The target was an archaeal PIN-like protein of the DUF5615 family, possibly a single domain of it: MTVKFFLDENIPNSSVKALRDMGYEVEHARTAGFKGSSDDEIAKYAKEQKAILVSRDLDFGNILWYPEGSHHGVLIIRLPYDYTADQITKKLKEFVEKIEVENLVGHITILELGRYRMREI

The starting binder was a nanobody, numbered sequentially along its chain: QVQLVESGGGLVQAGDSLRLSCAASGRTSSIIGSGWFRQALGKEREFVAVIDLKGIDTYYTDSVKGRFTISRDNAKNTVYLQMNSLKPEDTAVYYCARSSSWYENGVFYASEVDYWGQGTQVTVSS

Predicted structure:
Amino acid sequence: MTVKFFLDENIPNSSVKALRDMGYEVEHARTAGFKGSSDDEIAKYAKEQKAILVSRDLDFGNILWYPEGSHHGVLIIRLPYDYTADQITKKLKEFVEKIEVENLVGHITILELGRYRMREI
Amino acid sequence: QVQLVESGGGLVQAGDSLRLSCAASGRTSSIIGSGWFRQALGKEREFVAVIDLKGIDTYYTDSVKGRFTISRDNAKNTVYLQMNSLKPEDTAVYYCARSSSWYENGVFYASEVDYWGQGTQVTVSS
């Protein structure tokens, strides 16, 4: 079963091509008509599409604000602010290559510099 | 809940080999790091080896490098520790450990372990 990704505005456009080259269906908020949309609109759309929401916004991982059922799974990118788009895309590609991507469904996953972790919703 | 069961411990002579197994059951979908710790009598539990979910990255404490090999069989939800050229200083209770965290530098902190097995005794006589 192929996992689908939905990338928030704060994720580089180069990540779209990188993930598509790996065989995944990918949408980006900017090209899917969600430029400037609220976090709630983004989460709702990603859930409706059964897509993993990829974002740099820690609020999507806050269970008080986004409880069980608010999304299909979220991958939060917590890399240093001075990382370039290419560095972020490379890190995301490396991460997706190393994990069982199907396990992102139903989880809050945090990718940090030198570390990642998963929590069931 | 994840439950871990170790097996394969025992009493052996220096130079012998043993293979430890750690079978996992329950909800394992958030487990991304698996490994082994050991605790000798009167000492603190120490890191031995860790393997990532896909078996791509493995790391070992220095005293076991070249002698121990960690591996996994994901179809059986089982992680193995092949221990060759055993020495008396390898005598310890060996604990299977699983974590929902992964450190890319190979560090596997006991404080980050989410699930521990019951332990299996390995005794190496001189």

The site comprised the target's strands around Leu111 to Glu120 and an adjacent helix-and-loop region from Phe95 to Asn103. The binder's CDR3 paired backbone to backbone with target Gly114, Tyr116 and Met118, while CDR2 faced target Lys98 and CDR1 reached target Glu120. All structures and outcomes described here were computed rather than measured.

## Design 1: position 57

With Asp57Leu, the binder's predicted hold on the target loosened. Asp57 in CDR2 had formed a salt bridge with target Lys98, which uncharged leucine cannot do, and the variant could not be placed reliably. The starting design was retained.

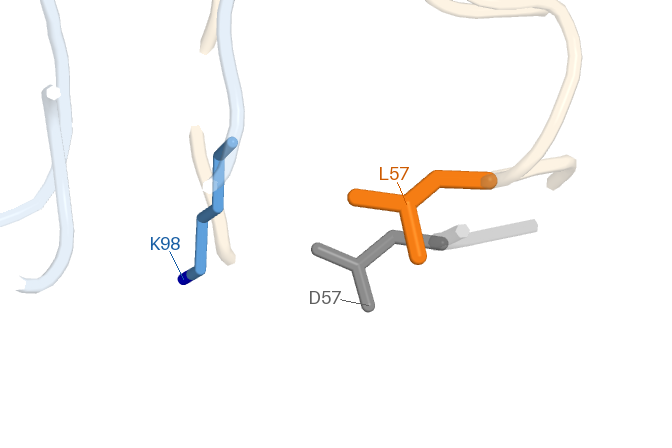
Asp57Leu is shown beside target Lys98, with the old side chain gray, the new one orange and target residues blue. Dashes in these pictures mark polar contacts in a single prediction; only those that persist from model to model count as bonds in the text.

## Design 2: positions 32 and 104

Once Ile32Val and Glu104Phe were introduced, the nanobody became a much tighter binder in the prediction. Val32 in CDR1 rested against target Tyr116 and Met118, as isoleucine had. In CDR3, Phe104 gave up glutamate's salt bridge with target Lys91 but kept the backbone hydrogen bond to Gly114, and its ring settled among target Phe95, Lys98, Leu111, Arg115 and Tyr116. Burying this largely nonpolar surface was a plausible source of the gain, although the pair was not separated. Binder Ser29 also shifted from target Asn103 to His107 and Glu120. Both replacements were carried forward.

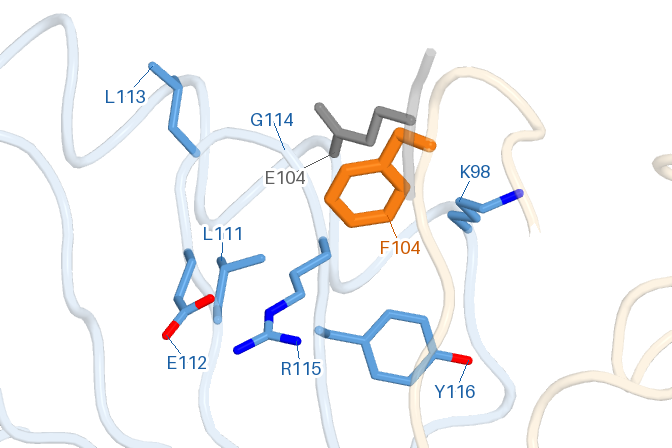
Glu104Phe is shown with target Lys98, Leu111, Gly114 and Tyr116.

## Design 3: positions 30, 53, 101 and 102

According to the model, Ser30Phe, Leu53His, Ser101Gln and Trp102Asp together probably impaired recognition severely, leaving no dependable pose. Binder Ser30 had hydrogen-bonded to the backbone of target Glu120, and Trp102 had lain against target Tyr116. Losing the hydroxyl or exchanging the ring for a charge could each have been costly. The set was discarded.

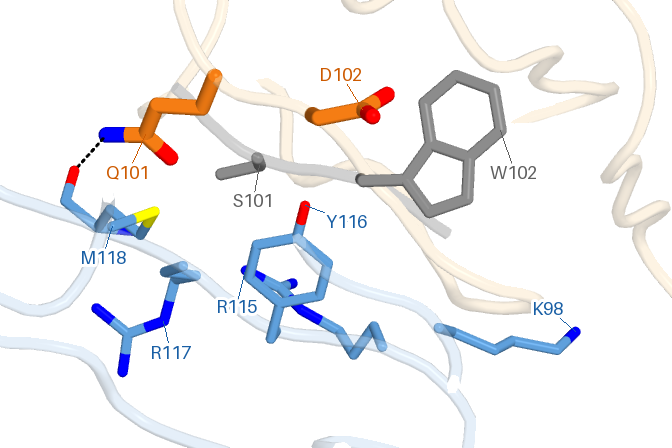
Ser101Gln and Trp102Asp are shown near target Arg115, Tyr116 and Arg117.

## Design 4: position 56

When the binder took on Ile56Thr, its predicted engagement with the target was enhanced. Neither side chain at this CDR2 position touched the target consistently, so the contacts did not explain the gain. This became the best design so far.

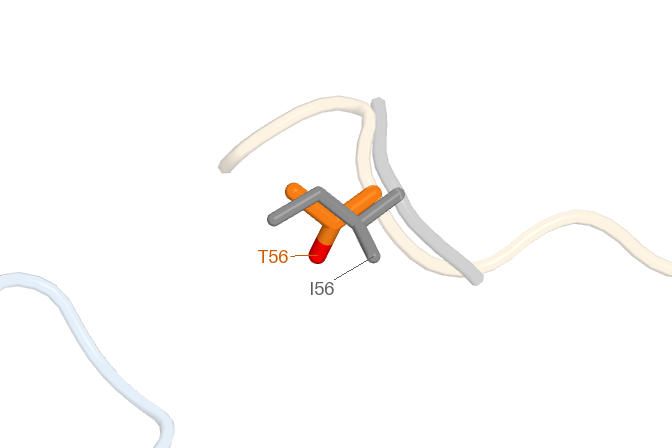
Ile56Thr is shown with no target residue close enough to be drawn.

## Design 5: positions 100 and 102

With Ser100Asn and Trp102Phe, the computed hold was essentially unchanged. Both CDR3 positions kept their backbone hydrogen bonds, to target Met118 and Tyr116 respectively, and the smaller ring still lay against Tyr116. Phenylalanine thus seemed an adequate substitute, but the pair was not adopted.

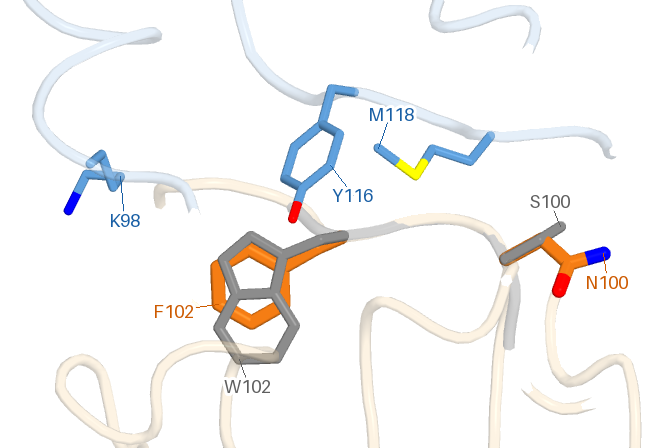
Trp102Phe and Ser100Asn are shown with target Lys98, Tyr116 and Met118.

## Design 6: positions 29 and 101

Once Ser29Leu and Ser101Gly were introduced, predicted binding became far weaker. Binder Ser29 had hydrogen-bonded to target His107 and Glu120, whereas leucine, lacking a hydroxyl, found no lasting partner. Position 101 only grazed the target either way, though glycine may have made CDR3 more flexible. Neither replacement was kept.

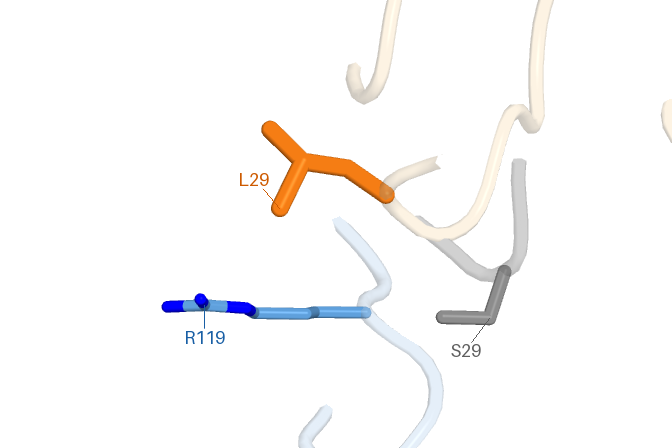
Ser29Leu is shown near target Arg119, with the old binder laid onto the new pose.

## Design 7: positions 54 and 104

In the model, Lys54Gln with Phe104Trp probably impaired recognition. Binder Lys54 had hydrogen-bonded to the backbone of target Lys98 and lain along Lys98 to Glu100, a stretch the shorter, neutral glutamine merely brushed. Trp104 occupied much the same place as phenylalanine, gaining target Phe95 but losing Lys98. Either change could have been responsible, and both were dropped.

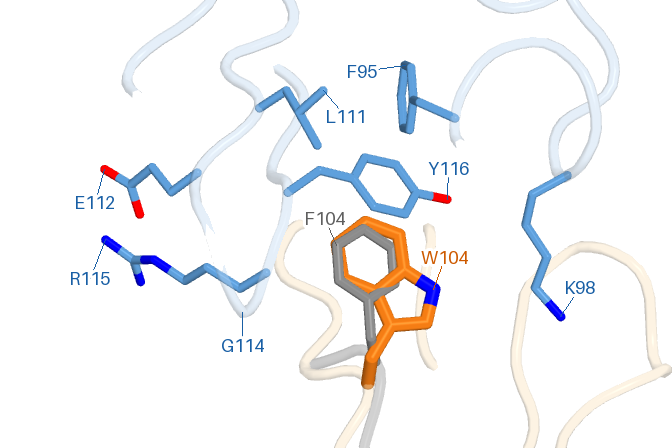
Phe104Trp is shown among target Phe95, Lys98, Leu111 and Tyr116.

## Design 8: positions 57 and 112

With Asp57Trp and Glu112Arg in the binder, engagement was predicted to suffer greatly, and no reliable complex emerged. These replacements removed the acidic partners of target Lys98 and Arg115, respectively, suggesting that charge complementarity mattered. They were not retained.

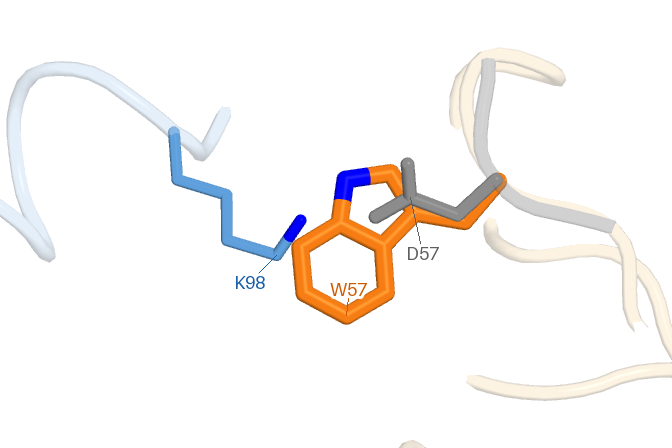
Asp57Trp is shown near target Lys98, with the variant laid onto the earlier design's pose.

## Design 9: positions 32, 102, 104 and 112

With Val32Leu, Trp102Val, Phe104Glu and Glu112Asp, the modelled hold loosened sharply, and the pose was uncertain. The binder lost the aromatic rings that had flanked target Tyr116, and the acid facing target Arg115 was shortened. Individual effects could not be distinguished, and the set was discarded.

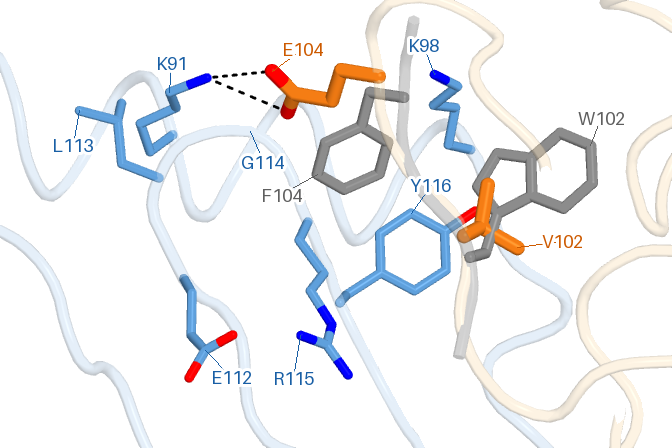
Phe104Glu and Trp102Val are shown with target Lys91, Lys98, Gly114 and Tyr116.

## Design 10: positions 54 and 100 to 102

Once Lys54Asp, Ser100Phe, Ser101Gln and Trp102Ala were introduced, the nanobody was predicted to be a far weaker binder, without a trustworthy pose. Aspartate put a negative charge near target Glu97 and Glu100, while alanine removed the ring against target Tyr116. Either might have contributed, and none of the replacements was kept.

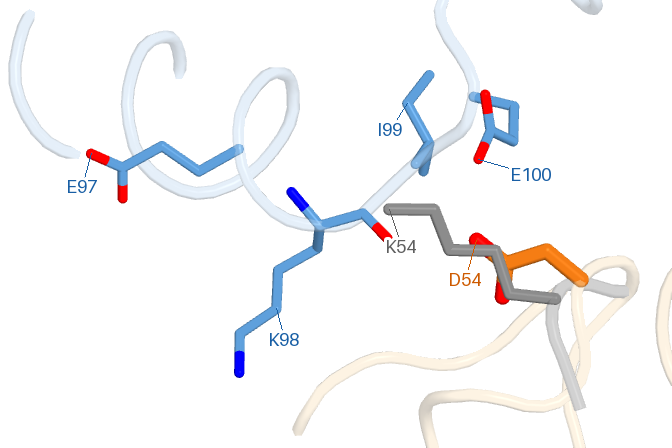
Lys54Asp is shown beside target Glu97, Lys98, Ile99 and Glu100.

## Design 11: position 104

By the model's account, Phe104Gln alone probably caused a large loss of recognition. Glutamine preserved the backbone hydrogen bond to target Gly114 but lost the packing against target Lys98, Leu111, Arg115 and Tyr116. A new hydrogen bond from binder Ser101 to target Arg115 did not compensate. This implied that the ring itself was valuable, and Phe104 stayed.

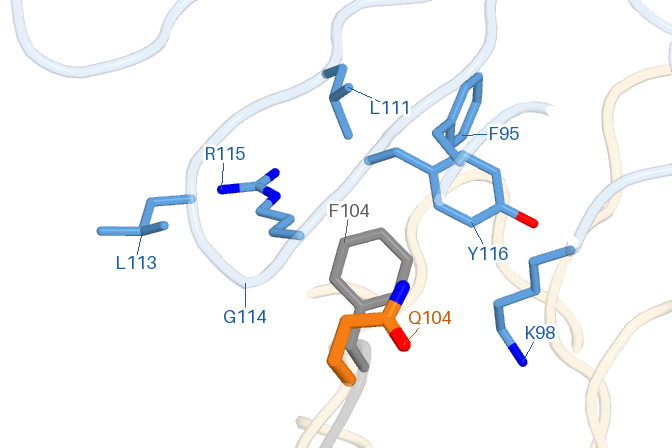
Phe104Gln is shown with target Leu111, Gly114, Arg115 and Tyr116.

## Design 12: positions 27, 30, 100 and 103

When the binder took on Arg27Tyr, Ser30Arg, Ser100Asn and Tyr103Ser, its expected engagement was impaired. Arg30 formed a salt bridge with target Glu120, but Tyr27 and Ser29 no longer held that residue. Binder Ser103 lacked tyrosine's hydrogen bond and packing with target Arg115, while Asn100 kept its backbone pairing. The losses apparently outweighed the new bridge, and the design was set aside.

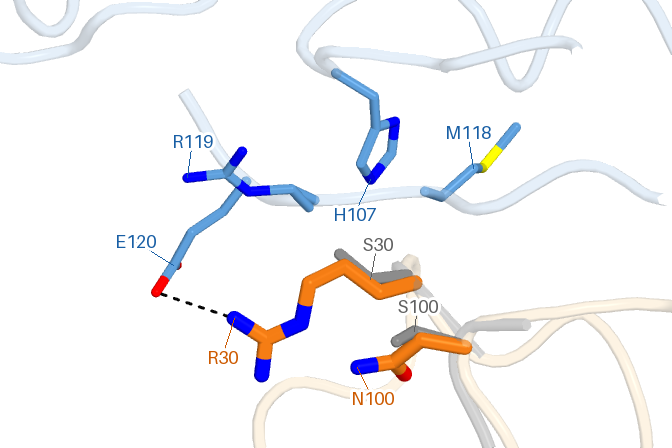
Ser30Arg and Ser100Asn are shown with target His107, Met118 and Glu120.

## Design 13: positions 29, 53, 104 and 112

With Ser29Thr, Leu53Phe, Phe104Ile and Glu112Leu, the predicted hold loosened greatly, and the binder's placement was unreliable. Isoleucine, although hydrophobic, may not have filled the space of the ring, and Leu112 could not form a salt bridge with target Arg115. The set was not adopted.

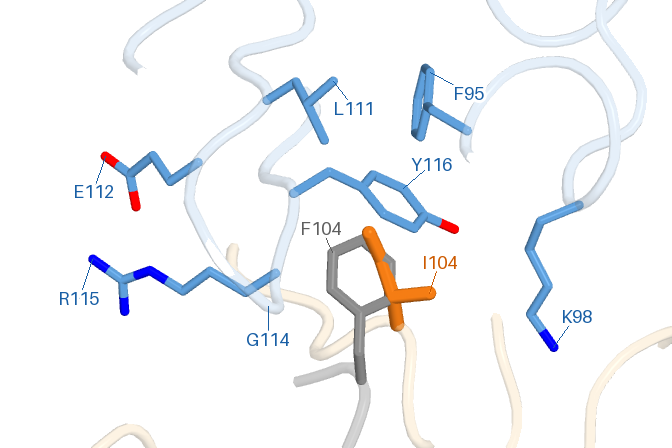
Phe104Ile is shown among target Phe95, Lys98, Leu111 and Tyr116.

## Design 14: positions 102 and 112

Once Trp102Val and Glu112Asp were introduced, computed binding became much weaker, with no credible pose even though binder Phe104 remained. Valine may have covered too little of target Tyr116, or aspartate may have fallen short of target Arg115. Both were dropped.

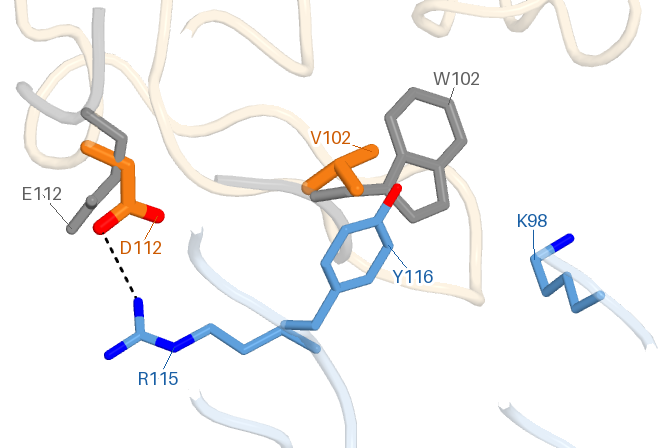
Trp102Val and Glu112Asp are shown with target Lys98, Arg115 and Tyr116.

## Design 15: positions 27, 30, 53 and 112

The model indicated that Arg27Tyr, Ser30Gly, Leu53Pro and Glu112Arg probably impaired recognition. Tyr27 lost the salt bridge with target Glu120, Gly30 retained only a backbone hydrogen bond to target His107, and Pro53 made little contact. Binder Arg112 sat close to target Arg115, presumably turning attraction into repulsion. None was carried forward.

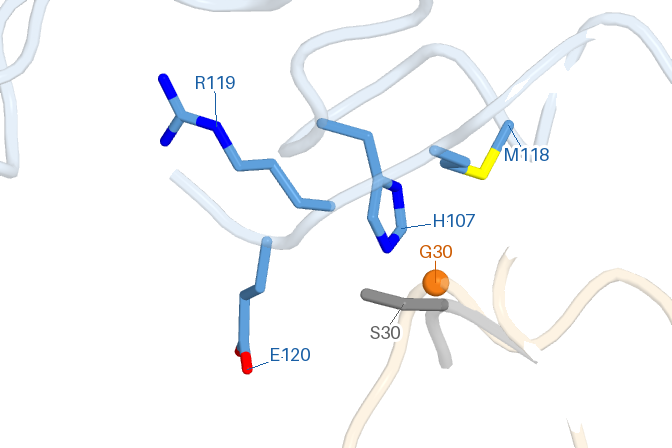
Ser30Gly is shown with target His107, Met118 and Glu120.

## Design 16: position 54

When the binder took on Lys54Trp, its predicted engagement was severely impaired, and no pose could be trusted. The bulky, neutral ring presumably could not mimic a flexible cation reaching the target backbone near Glu97 and Glu100. This agreed with the glutamine and aspartate variants, and Lys54 stayed.

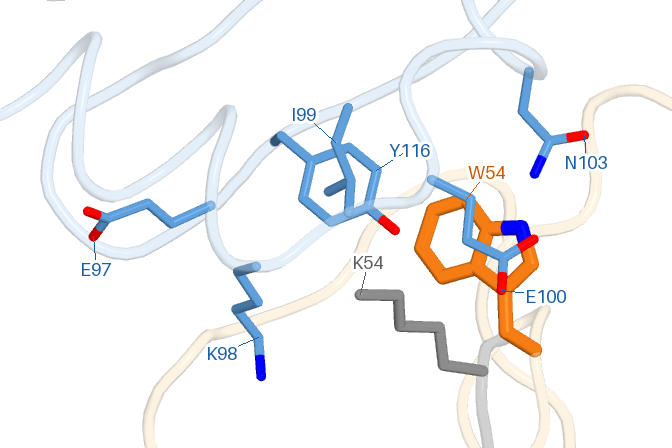
Lys54Trp is shown near target Glu97, Lys98, Ile99 and Glu100.

## Design 17: positions 33, 53, 100 and 102

With Gly33Ala, Leu53Gln, Ser100Asn and Trp102Phe, the predicted hold tightened. Binder Gln53 hydrogen-bonded to target Asn103, which leucine had scarcely reached, and Phe102 lay against target Lys98 as well as Tyr116. Binder Lys54 moved its hydrogen bond from the backbone of target Lys98 to that of Glu97, while Ala33 made no consistent contact. Since Ser100Asn with Trp102Phe had been neutral, the gain probably involved Gln53, Ala33 or both. All four were kept.

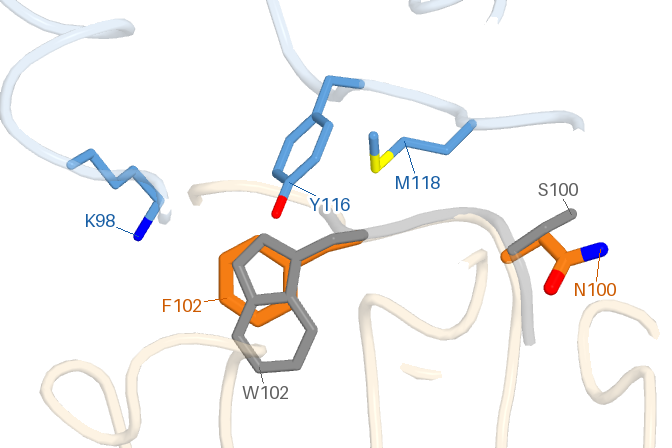
Trp102Phe and Ser100Asn are shown beside target Lys98, Tyr116 and Met118.

## The resulting binder

Design 17 was the best overall, with a confidently modelled interface and far stronger predicted binding than the start. It carried Ile32Val, Gly33Ala, Leu53Gln, Ile56Thr, Ser100Asn, Trp102Phe and Glu104Phe.

Its sequence was: QVQLVESGGGLVQAGDSLRLSCAASGRTSSIVASGWFRQALGKEREFVAVIDQKGTDTYYTDSVKGRFTISRDNAKNTVYLQMNSLKPEDTAVYYCARSNSFYFNGVFYASEVDYWGQGTQVTVSS

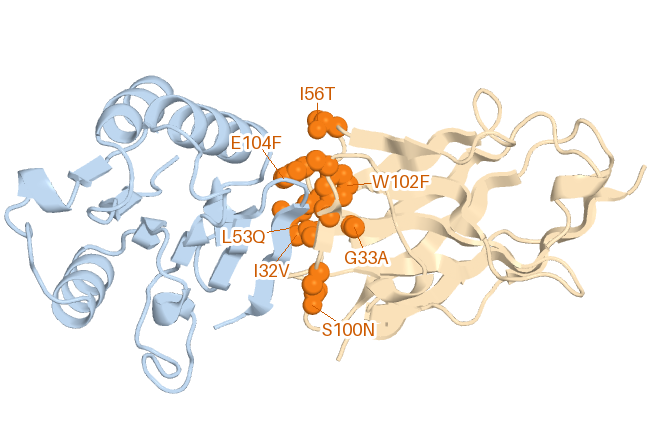
The final complex is shown with the target pale blue, the binder pale orange and side chains differing from the start as orange spheres.

The predictions favored a CDR3 that paired with the backbone of target Gly114, Tyr116 and Met118 and presented aromatic side chains: phenylalanine at 104 against target Leu111 and Tyr116, phenylalanine or tryptophan at 102, and tyrosine at 103 against target Arg115. Around this core, they favored binder Asp57 opposite target Lys98, Glu112 opposite Arg115, Arg27 opposite Glu120, and Lys54 beside the backbone near Glu97. Serines at binder positions 29 and 30 suited target His107 and Glu120, and glutamine at 53 suited target Asn103.

Single replacements argued most directly against a polar side chain at 104, bulk at 54 and loss of the acid at 57. Combined replacements also cautioned against non-aromatic residues at 102, a positive charge at 112 and removal of the polar contacts in CDR1.